# Nanobody substitutions against a putative transcriptional regulator

The target was a putative transcriptional regulator from Gammaproteobacteria.

Target sequence: MKPDTENTTSTSVKAIEHRSPCPIARSLDLMGDRWTLLIMRDALFLKGRTFADFCASRERIPTNLLSDRLRKLVGLGLLDKVPYQERPPRFEYIPTERGKALKPMLRAMKVFGEQHLDGHTKT

Starting nanobody, numbered sequentially along the chain: QVQLQESGGGLVQAGGSLRLSCAASGGTFSDYIMAWFRQAPGKAREFAAGINEDGSKTDYEDSVKGRFTISRDNAKNTMYLQMNSLKPEDTAVYYCAAIYSTRRPSFSFSKQYRYWGKGTQVTVSS

In silico complex, binder last:
């Protein structure tokens, strides 16, 4: 048996479901897995837009996880799922203004990786 | 979020000209593909003109080609529609619309656009 989980279909939901009021902890609750910020990196900096674009990332996110993460990001208002074709209907995932607010955080992570993790020598 | 406000509508005689403006706020304007749509009384809303993020690509509905010119000034966060040689059939409410930069823009596909102005009335008398 698994402890409760994010998978509950609770009706009270949106009220207050944080383990901590700390803003860093609240951010990690939304995006602290291995994949969510990489999807946003691709959407914000590499013009990733379609499911296929995100599947083609060099980290090779598993397709079932990608589906779940895109659904989460749309539900959080960080991406919008918008059509670009009528017949057959085809969609892109487009950053929102809220999603664009992640750019400074992703840039800071990149700088840390470049300066403190091996293999990188750029500023 | 992004908010759009049209202006410049009004009453004009056939053969006359108007320039519509769409002022944008609440985002980085140069990230947005923009368009004008119009809705005549009793008709479906239809595409008039579209413009990409830097203005390098435009598209027009056939009935307005050569008469309407879409443009944008990213420094002023404003898109324009210059309408010349106006006809009574151009009478409509004109809406500006915006969508964040896409890889597969479809200027005339109204369902692609996420932000809409409230519209400005253009009436062309015969």
């Amino acid at each position: 048996m698994k402890p409760d989980t994010e998978n509950t279909t609770s009706t009270s939901v949106k009220a207050i479901e944080h383990r901590s009021p700390c803003p860093i902890a609240r951010s990690l609750d939304l995006m602290g897995d291995r994949w969510t910020l990489l999807i946003m990196r691709d959407a914000l900096f590499l013009k990733g837009r379609t499911f296929a674009d995100f599947c083609a990332s060099r980290e090779r996110i598993p397709t079932n996880l990608l589906s779940d993460r895109l659904r989460k990001l749309v539900g959080l208002g960080l991406l919008d799922k918008v059509p670009y074709q009528e017949r057959p209907p085809r969609f892109e995932y487009i950053p929102t203004e809220r999603g664009k607010a992640l750019k400074p955080m992703l840039r800071a992570m990149k700088v840390f990786g470049e300066q403190h993790l091996d293999g990188h020598t750029k500023t | 979020q992004v908010q759009l406000q049209e202006s410049g509508g009004g009453l004009v005689q056939a053969g006359g000209s108007l320039r519509l403006s769409c002022a944008a706020s609440g985002g980085t304007f140069s990230d947005y593909i923009m368009a004008w749509f119009r809705q005549a009384p009793g008709k479906a809303r239809e595409f008039a003109a579209g413009i990409n993020e830097d203005g390098s690509k435009t598209d027009y509905e056939d009935s307005v080609k050569g008469r309407f010119t879409i443009s944008r000034d990213n420094a002023k966060n404003t898109m324009y529609l210059q309408m010349n040689s106006l006809k009574p059939e151009d009478t409509a409410v004109y809406y500006c619309a915006a969508i964040y930069s896409t890889r597969r823009p479809s200027f005339s596909f109204s369902k692609q656009y996420r932000y809409w102005g409230k519209g400005t009335q253009v009436t062309v008398s015969s």

All structures were modelled, and all binding outcomes were predicted from them rather than measured.

## p.Arg104Tyr

The first mutant replaced binder Arg104 in CDR3, which lay against target Tyr84 and held Glu92 through a salt bridge and a backbone hydrogen bond. Predicted binding improved over the starting design, and the mutant became the baseline. Tyrosine kept the backbone bond and packed against target Thr50, Tyr84 and Glu92, suggesting that broader ring contact outweighed the lost charge pair.

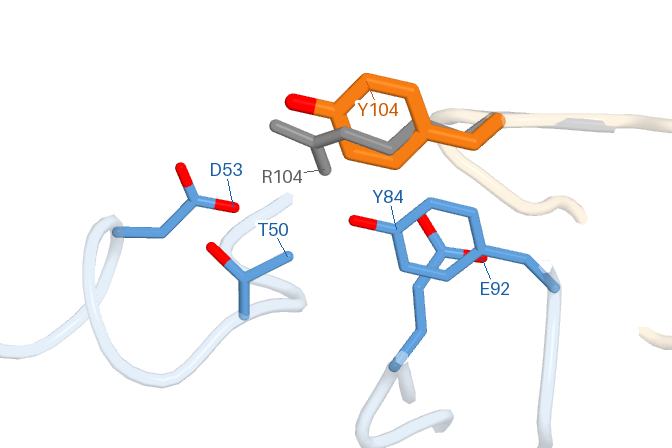
Binder p.Arg104Tyr, old side chain gray and new orange, with target Thr50, Asp53, Tyr84 and Glu92 in blue. Only one of the repeated predictions is pictured each time, with dashes for its possible hydrogen bonds; some don't hold up in repeat predictions, and the text doesn't count them.

## p.Tyr100Lys and p.Tyr104Leu

In CDR3, Tyr100 rested on target Ile94, Pro95 and Lys100, and Tyr104 on target Thr50, Tyr84 and Glu92. With both replaced, the complex was predicted to be far weaker than the baseline. The mutant could not be placed reliably on the target, so its contacts offered no explanation.

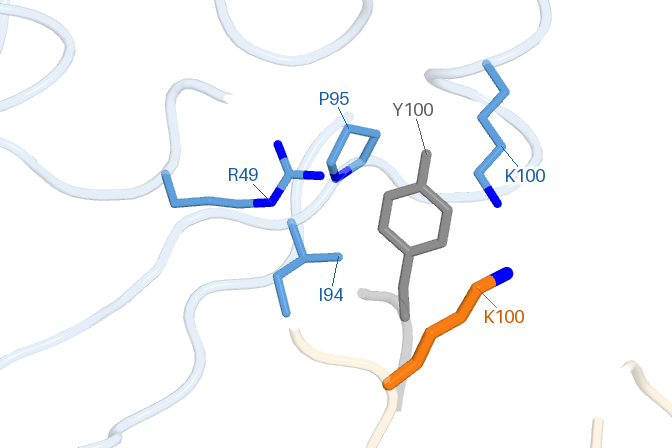
Binder p.Tyr100Lys with target Arg49, Ile94, Pro95 and Lys100.

## p.Thr102Ser and p.Pro105Gly

CDR3 Thr102 leaned on target Ile94, while binder Pro105 had no lasting contact. Predicted binding moved upward, and both substitutions joined the baseline.

Ser102 hydrogen-bonded to target Glu92, and Gly105 grazed target Tyr84 and Glu92. Binder Glu53 gained a salt bridge to target Lys47, and binder Ser101 switched a hydrogen bond from Lys47 to Arg49. A more flexible loop may have settled differently, though neither substitution was tested alone.

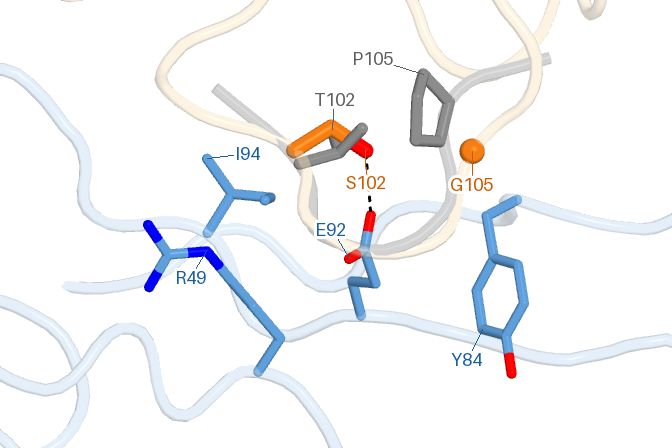
Binder p.Thr102Ser and p.Pro105Gly with target Tyr84, Glu92 and Ile94.

## p.Ser101Ala

CDR3 Ser101 made both backbone and side-chain hydrogen bonds to target Arg49. Under p.Ser101Ala, predicted binding was essentially unaffected, and the baseline was retained. Alanine kept the backbone bond, so the hydroxyl appeared dispensable. Target Lys100 traded its salt bridge with binder Asp31 for a hydrogen bond with binder Tyr32.

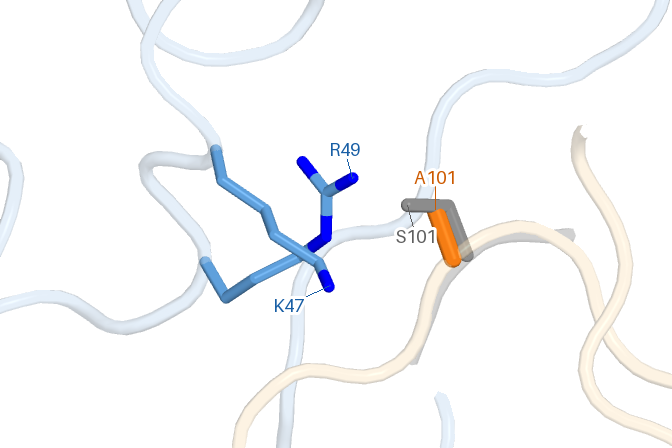
Binder p.Ser101Ala with target Lys47 and Arg49.

## p.Gly27Met, p.Tyr32Phe and p.Tyr104Phe

In CDR1, Gly27 brushed target Glu97 and Tyr32 hydrogen-bonded to it. Binder Tyr104 now lay against target Arg49, Thr50, Asp53, Tyr84 and Glu92, with hydrogen bonds to Asp53 and Glu92. The substitutions were predicted to weaken binding and were dropped.

Met27 found no steady partner, Phe32 only skimmed the target, and Phe104 kept most of the packing without the hydrogen bonds. Binder Asp31 and Glu53 also lost their salt bridges. The missing hydroxyls plausibly mattered, but the effects could not be separated.

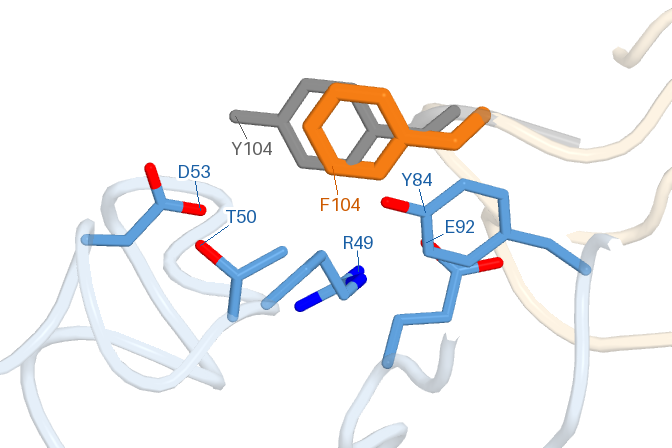
Binder p.Tyr104Phe with target Arg49, Thr50, Asp53, Tyr84 and Glu92.

## p.Ser101Gln, p.Ser106Arg and p.Gln112Arg

Within CDR3, Ser101 bonded to target Arg49, Ser106 had no stable contact, and Gln112 grazed target Val82 and Pro83. According to the model, this combination likely enhanced binding, and it became the baseline.

Gln101 kept only the backbone bond, Arg106 brushed target Tyr84, and Arg112 remained peripheral. Target Lys100 again switched from binder Asp31 to Tyr32, as it had without benefit under p.Ser101Ala. These contacts did not explain the gain.

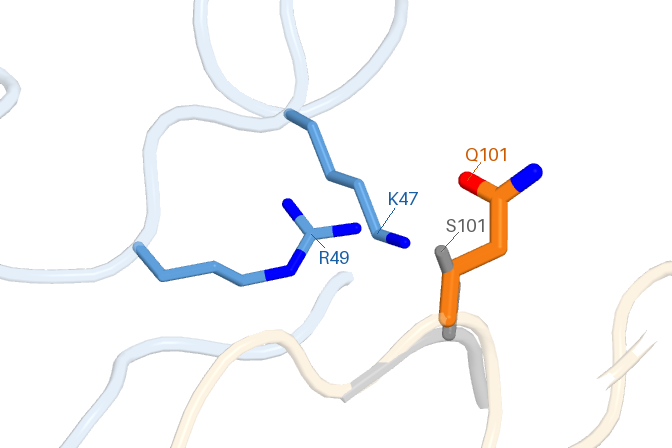
Binder p.Ser101Gln with target Lys47 and Arg49.

## p.Ser102Thr, p.Arg103Ala and p.Gly105Ile

CDR3 Arg103 formed a salt bridge with target Asp53, lay along Arg49, and hydrogen-bonded to the Lys47 backbone and, through its own backbone, to Glu92. Binder Ser102 also bonded to Glu92, and binder Gly105 grazed target Tyr84. Predicted binding was severely impaired, and the baseline stood.

Thr102 still bonded to Glu92, but Ala103 retained only its backbone bond and Ile105 had no steady contact. New contacts elsewhere, including a salt bridge from binder Arg112 to Glu92, apparently could not compensate.

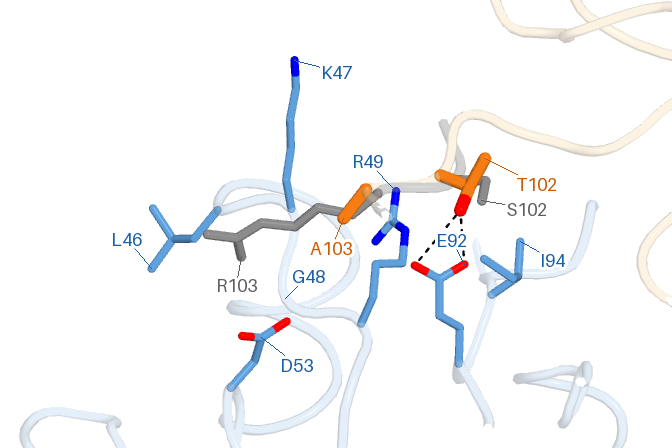
Binder p.Arg103Ala and p.Ser102Thr with target Lys47, Arg49, Asp53 and Glu92.

## p.Tyr32Arg and p.Ser102Thr

Binder Tyr32 hydrogen-bonded to target Glu97 and Lys100, and binder Ser102 to target Glu92. The mutant was predicted to bind less tightly than the baseline and was set aside. Arg32 made no lasting contact, and Thr102 returned to target Ile94. Either loss of hydrogen bonding could have contributed, although binder Asp31 regained its salt bridge.

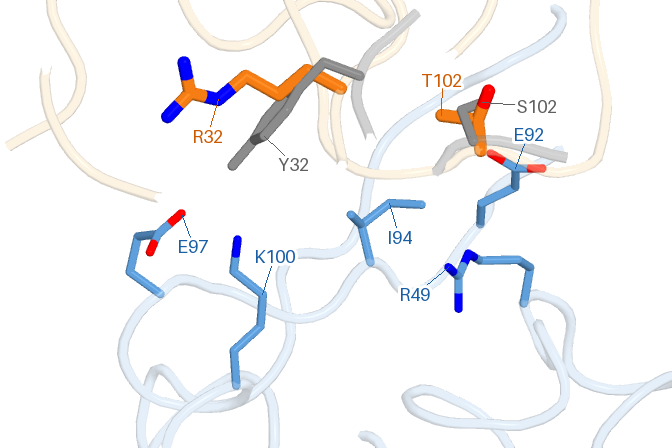
Binder p.Ser102Thr and p.Tyr32Arg with target Glu92, Ile94, Glu97 and Lys100.

## p.Gly26Val, p.Tyr100Lys and p.Tyr104Gly

CDR1 Gly26 lightly touched target Glu97. Binder Tyr100 sat on the target's Ile94 patch and hydrogen-bonded to target Lys103, while binder Tyr104 covered the surface around target Thr50 and Tyr84. Predicted binding fell steeply, so the baseline remained. No dependable binding geometry emerged, as with the earlier loss of both tyrosines, which suggested that the rings helped anchor the loop.

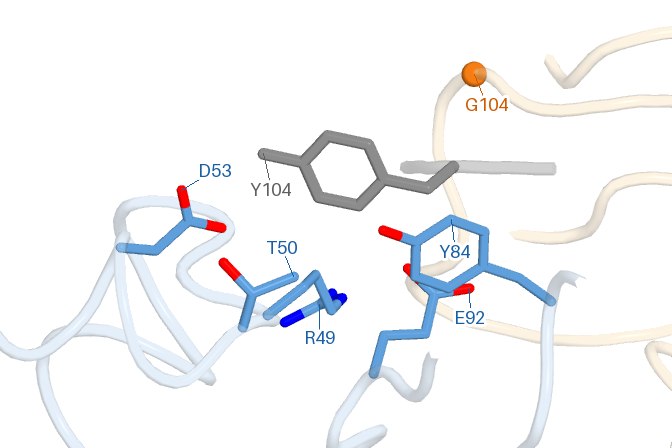
Binder p.Tyr104Gly, laid onto the earlier design's pose, with target Thr50, Asp53, Tyr84 and Glu92.

## p.Gln101Ser, p.Arg103Ala and p.Tyr104Arg

Binder Gln101 made a backbone bond to target Arg49, while binder Arg103 and Tyr104 both engaged target Arg49, Asp53 and Glu92. Under these substitutions, predicted binding was far worse, and none was kept.

Ser101 added a hydrogen bond to Arg49. Ala103 still packed there but lost the bonds to target Lys47 and Asp53. Arg104 took over the Asp53 salt bridge, yet relocating the charge seemed a poor replacement for the arginine and tyrosine together.

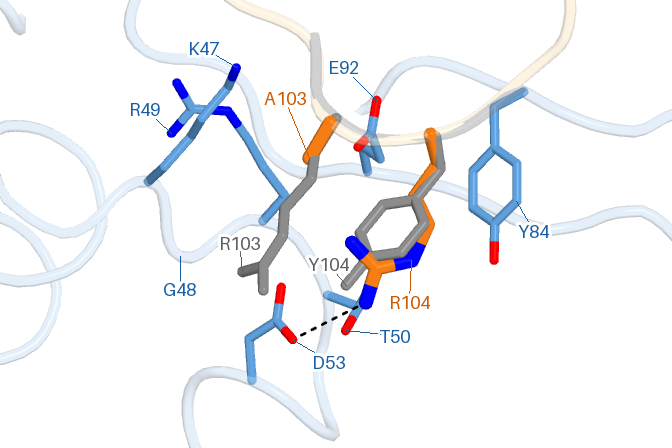
Binder p.Tyr104Arg and p.Arg103Ala with target Lys47, Arg49, Asp53 and Tyr84.

## p.Arg103Gly

This mutant removed only the binder side chain that reached target Lys47, Arg49 and Asp53. The computation predicted weaker binding, and the baseline stayed. Glycine preserved just the backbone bond to target Glu92, and binder Ile99 slipped off target Ile94. Arginine's reach and positive charge probably suited the span between the Lys47 backbone and acidic Asp53.

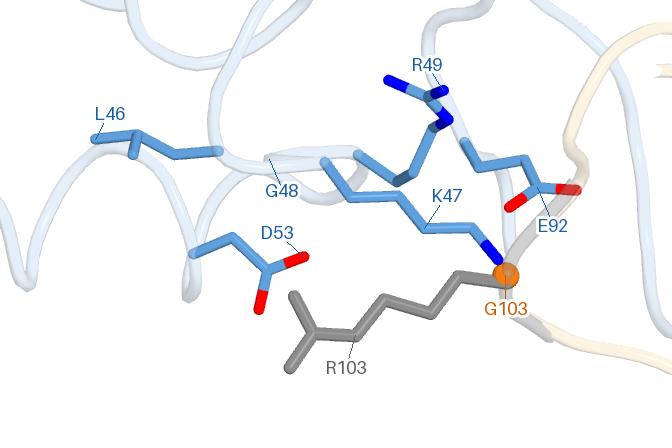
Binder p.Arg103Gly with target Lys47, Arg49, Asp53 and Glu92.

## p.Ser102Gln, p.Arg103Lys and p.Arg106Val

In CDR3, Ser102 bonded to target Glu92, Arg103 spanned target Lys47, Arg49 and Asp53, and Arg106 skimmed target Tyr84. The model indicated that the substitutions likely diminished binding, and they were discarded.

Gln102 kept the Glu92 bond and added packing, while Val106 made no steady contact. Binder Lys103 kept the salt bridge but missed the Lys47 backbone. Binder Tyr104 lost its Asp53 bond and Arg49 packing, and binder Ile99 left target Ile94, so disturbed neighbours may have shared the cost.

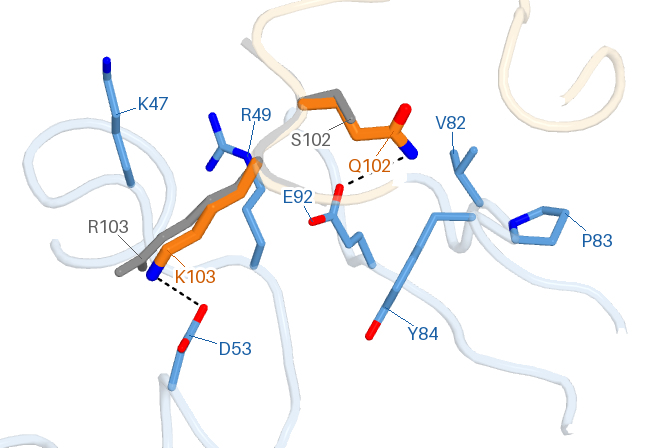
Binder p.Arg103Lys and p.Ser102Gln with target Lys47, Arg49, Asp53 and Glu92.

## p.Gln101Ser and p.Tyr104Arg

Two binder residues reverted: Gln101, backbone-bonded to target Arg49, and Tyr104, whose contacts included target Arg49 and Asp53. Predicted binding was impaired, and the baseline held. Ser101 regained its side-chain bond, but Arg104 engaged neither Arg49 nor Asp53, and binder Glu53 lost its salt bridge.

This agreed with the first mutant's preference for tyrosine. The decline was smaller than when p.Arg103Ala accompanied the same pair, further supporting a role for Arg103.

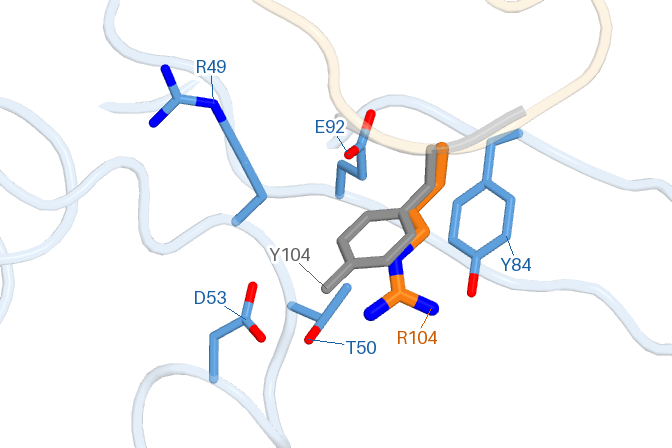
Binder p.Tyr104Arg with target Arg49, Thr50, Asp53, Tyr84 and Glu92.

## p.Tyr100Glu and p.Arg103Lys

Binder Tyr100 contacted target Ile94, Pro95, Lys100 and Lys103, and binder Arg103 engaged target Lys47, Arg49, Asp53 and Glu92. The modelled complex bound less tightly than the baseline, which was retained. The new lysine preserved arginine's contacts, whereas Glu100 sat near the like charge of target Glu97, and binder Tyr32 lost its hydrogen bonds. Lost packing and repulsion at position 100 were plausible causes, though not isolated.

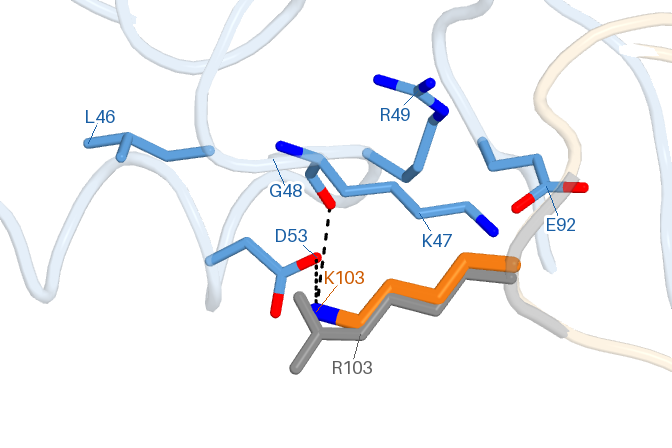
Binder p.Arg103Lys with target Lys47, Arg49, Asp53 and Glu92.

## p.Tyr100Lys

Here binder Tyr100, seated on target Ile94, Pro95 and Lys100, was replaced alone. The predicted direction of binding was sharply downward, and tyrosine stayed. The lysine formed a salt bridge with target Glu97 but approached the positive charge of target Lys100. Binder Tyr32 and Glu53 also lost their polar bonds. Since mutants with either charge fared poorly, this patch probably favored ring packing over charge pairing.

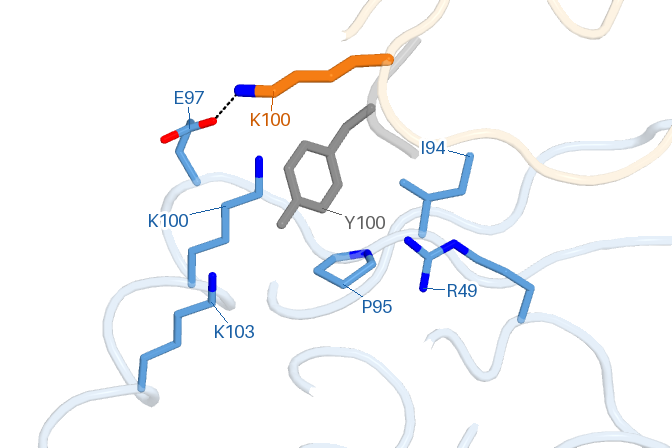
Binder p.Tyr100Lys with target Ile94, Pro95, Glu97, Lys100 and Lys103.

## p.Arg103Gln and p.Gly105Ile

Binder Arg103 paired with target Asp53 and contacted Lys47, Arg49 and Glu92, while binder Gly105 brushed target Tyr84. Under these substitutions, computed binding was much worse, and neither was adopted.

Gln103 kept the hydrogen bonds but lost the salt bridge and packing, and Ile105 found no stable partner. Binder Tyr104 and Glu53 also lost contacts. Both mutants containing Ile105 fared worse than p.Arg103Gly, hinting that bulk there strained the loop, although both also changed Arg103.

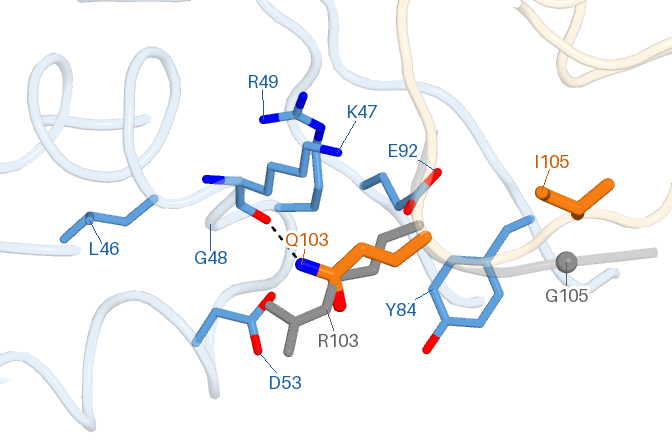
Binder p.Arg103Gln and p.Gly105Ile with target Lys47, Arg49, Asp53 and Tyr84.

## The final design and the target's preferences

The best design carried p.Ser101Gln, p.Thr102Ser, p.Arg104Tyr, p.Pro105Gly, p.Ser106Arg and p.Gln112Arg. It had a confidently modelled interface and was predicted to bind far better than the starting nanobody.

Final sequence: QVQLQESGGGLVQAGGSLRLSCAASGGTFSDYIMAWFRQAPGKAREFAAGINEDGSKTDYEDSVKGRFTISRDNAKNTMYLQMNSLKPEDTAVYYCAAIYQSRYGRFSFSKRYRYWGKGTQVTVSS

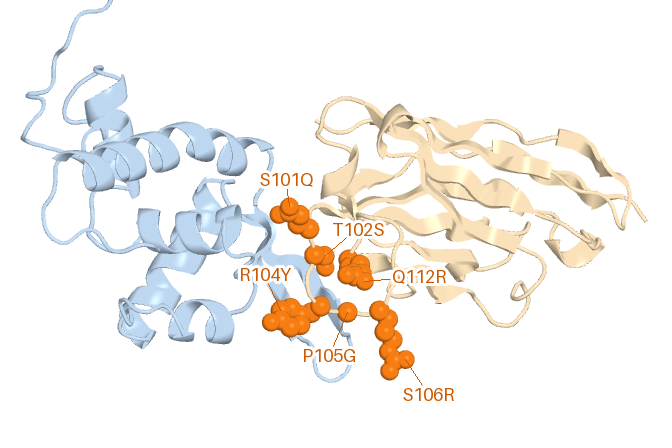
The final complex, target pale blue and binder pale orange, with side chains that differ from the start as orange spheres.

The predictions favored an interface carried by CDR3: tyrosine at 100 against target Ile94 and Pro95, arginine at 103 linking target Asp53 and the Lys47 backbone, and tyrosine at 104 combining broad packing with a hydrogen bond to Asp53. Small residues at binder positions 102 and 105 were favored as a pair, while 101 tolerated several side chains and bonded through its backbone.

Binder Tyr32 added hydrogen bonds to target Glu97 and Lys100. Binder Ile99 and Phe109 supplied packing, and binder Glu53, Lys111 and Arg114 paired with target Lys47, Glu86 and Asp80 respectively, though these five were never varied.

The predictions most directly disfavored lysine at binder position 100, removal of the Arg103 side chain, and arginine in place of Tyr104. On evidence from combined substitutions only, they also favored avoiding glutamate at 100, bulk at 105 and replacement of Tyr32.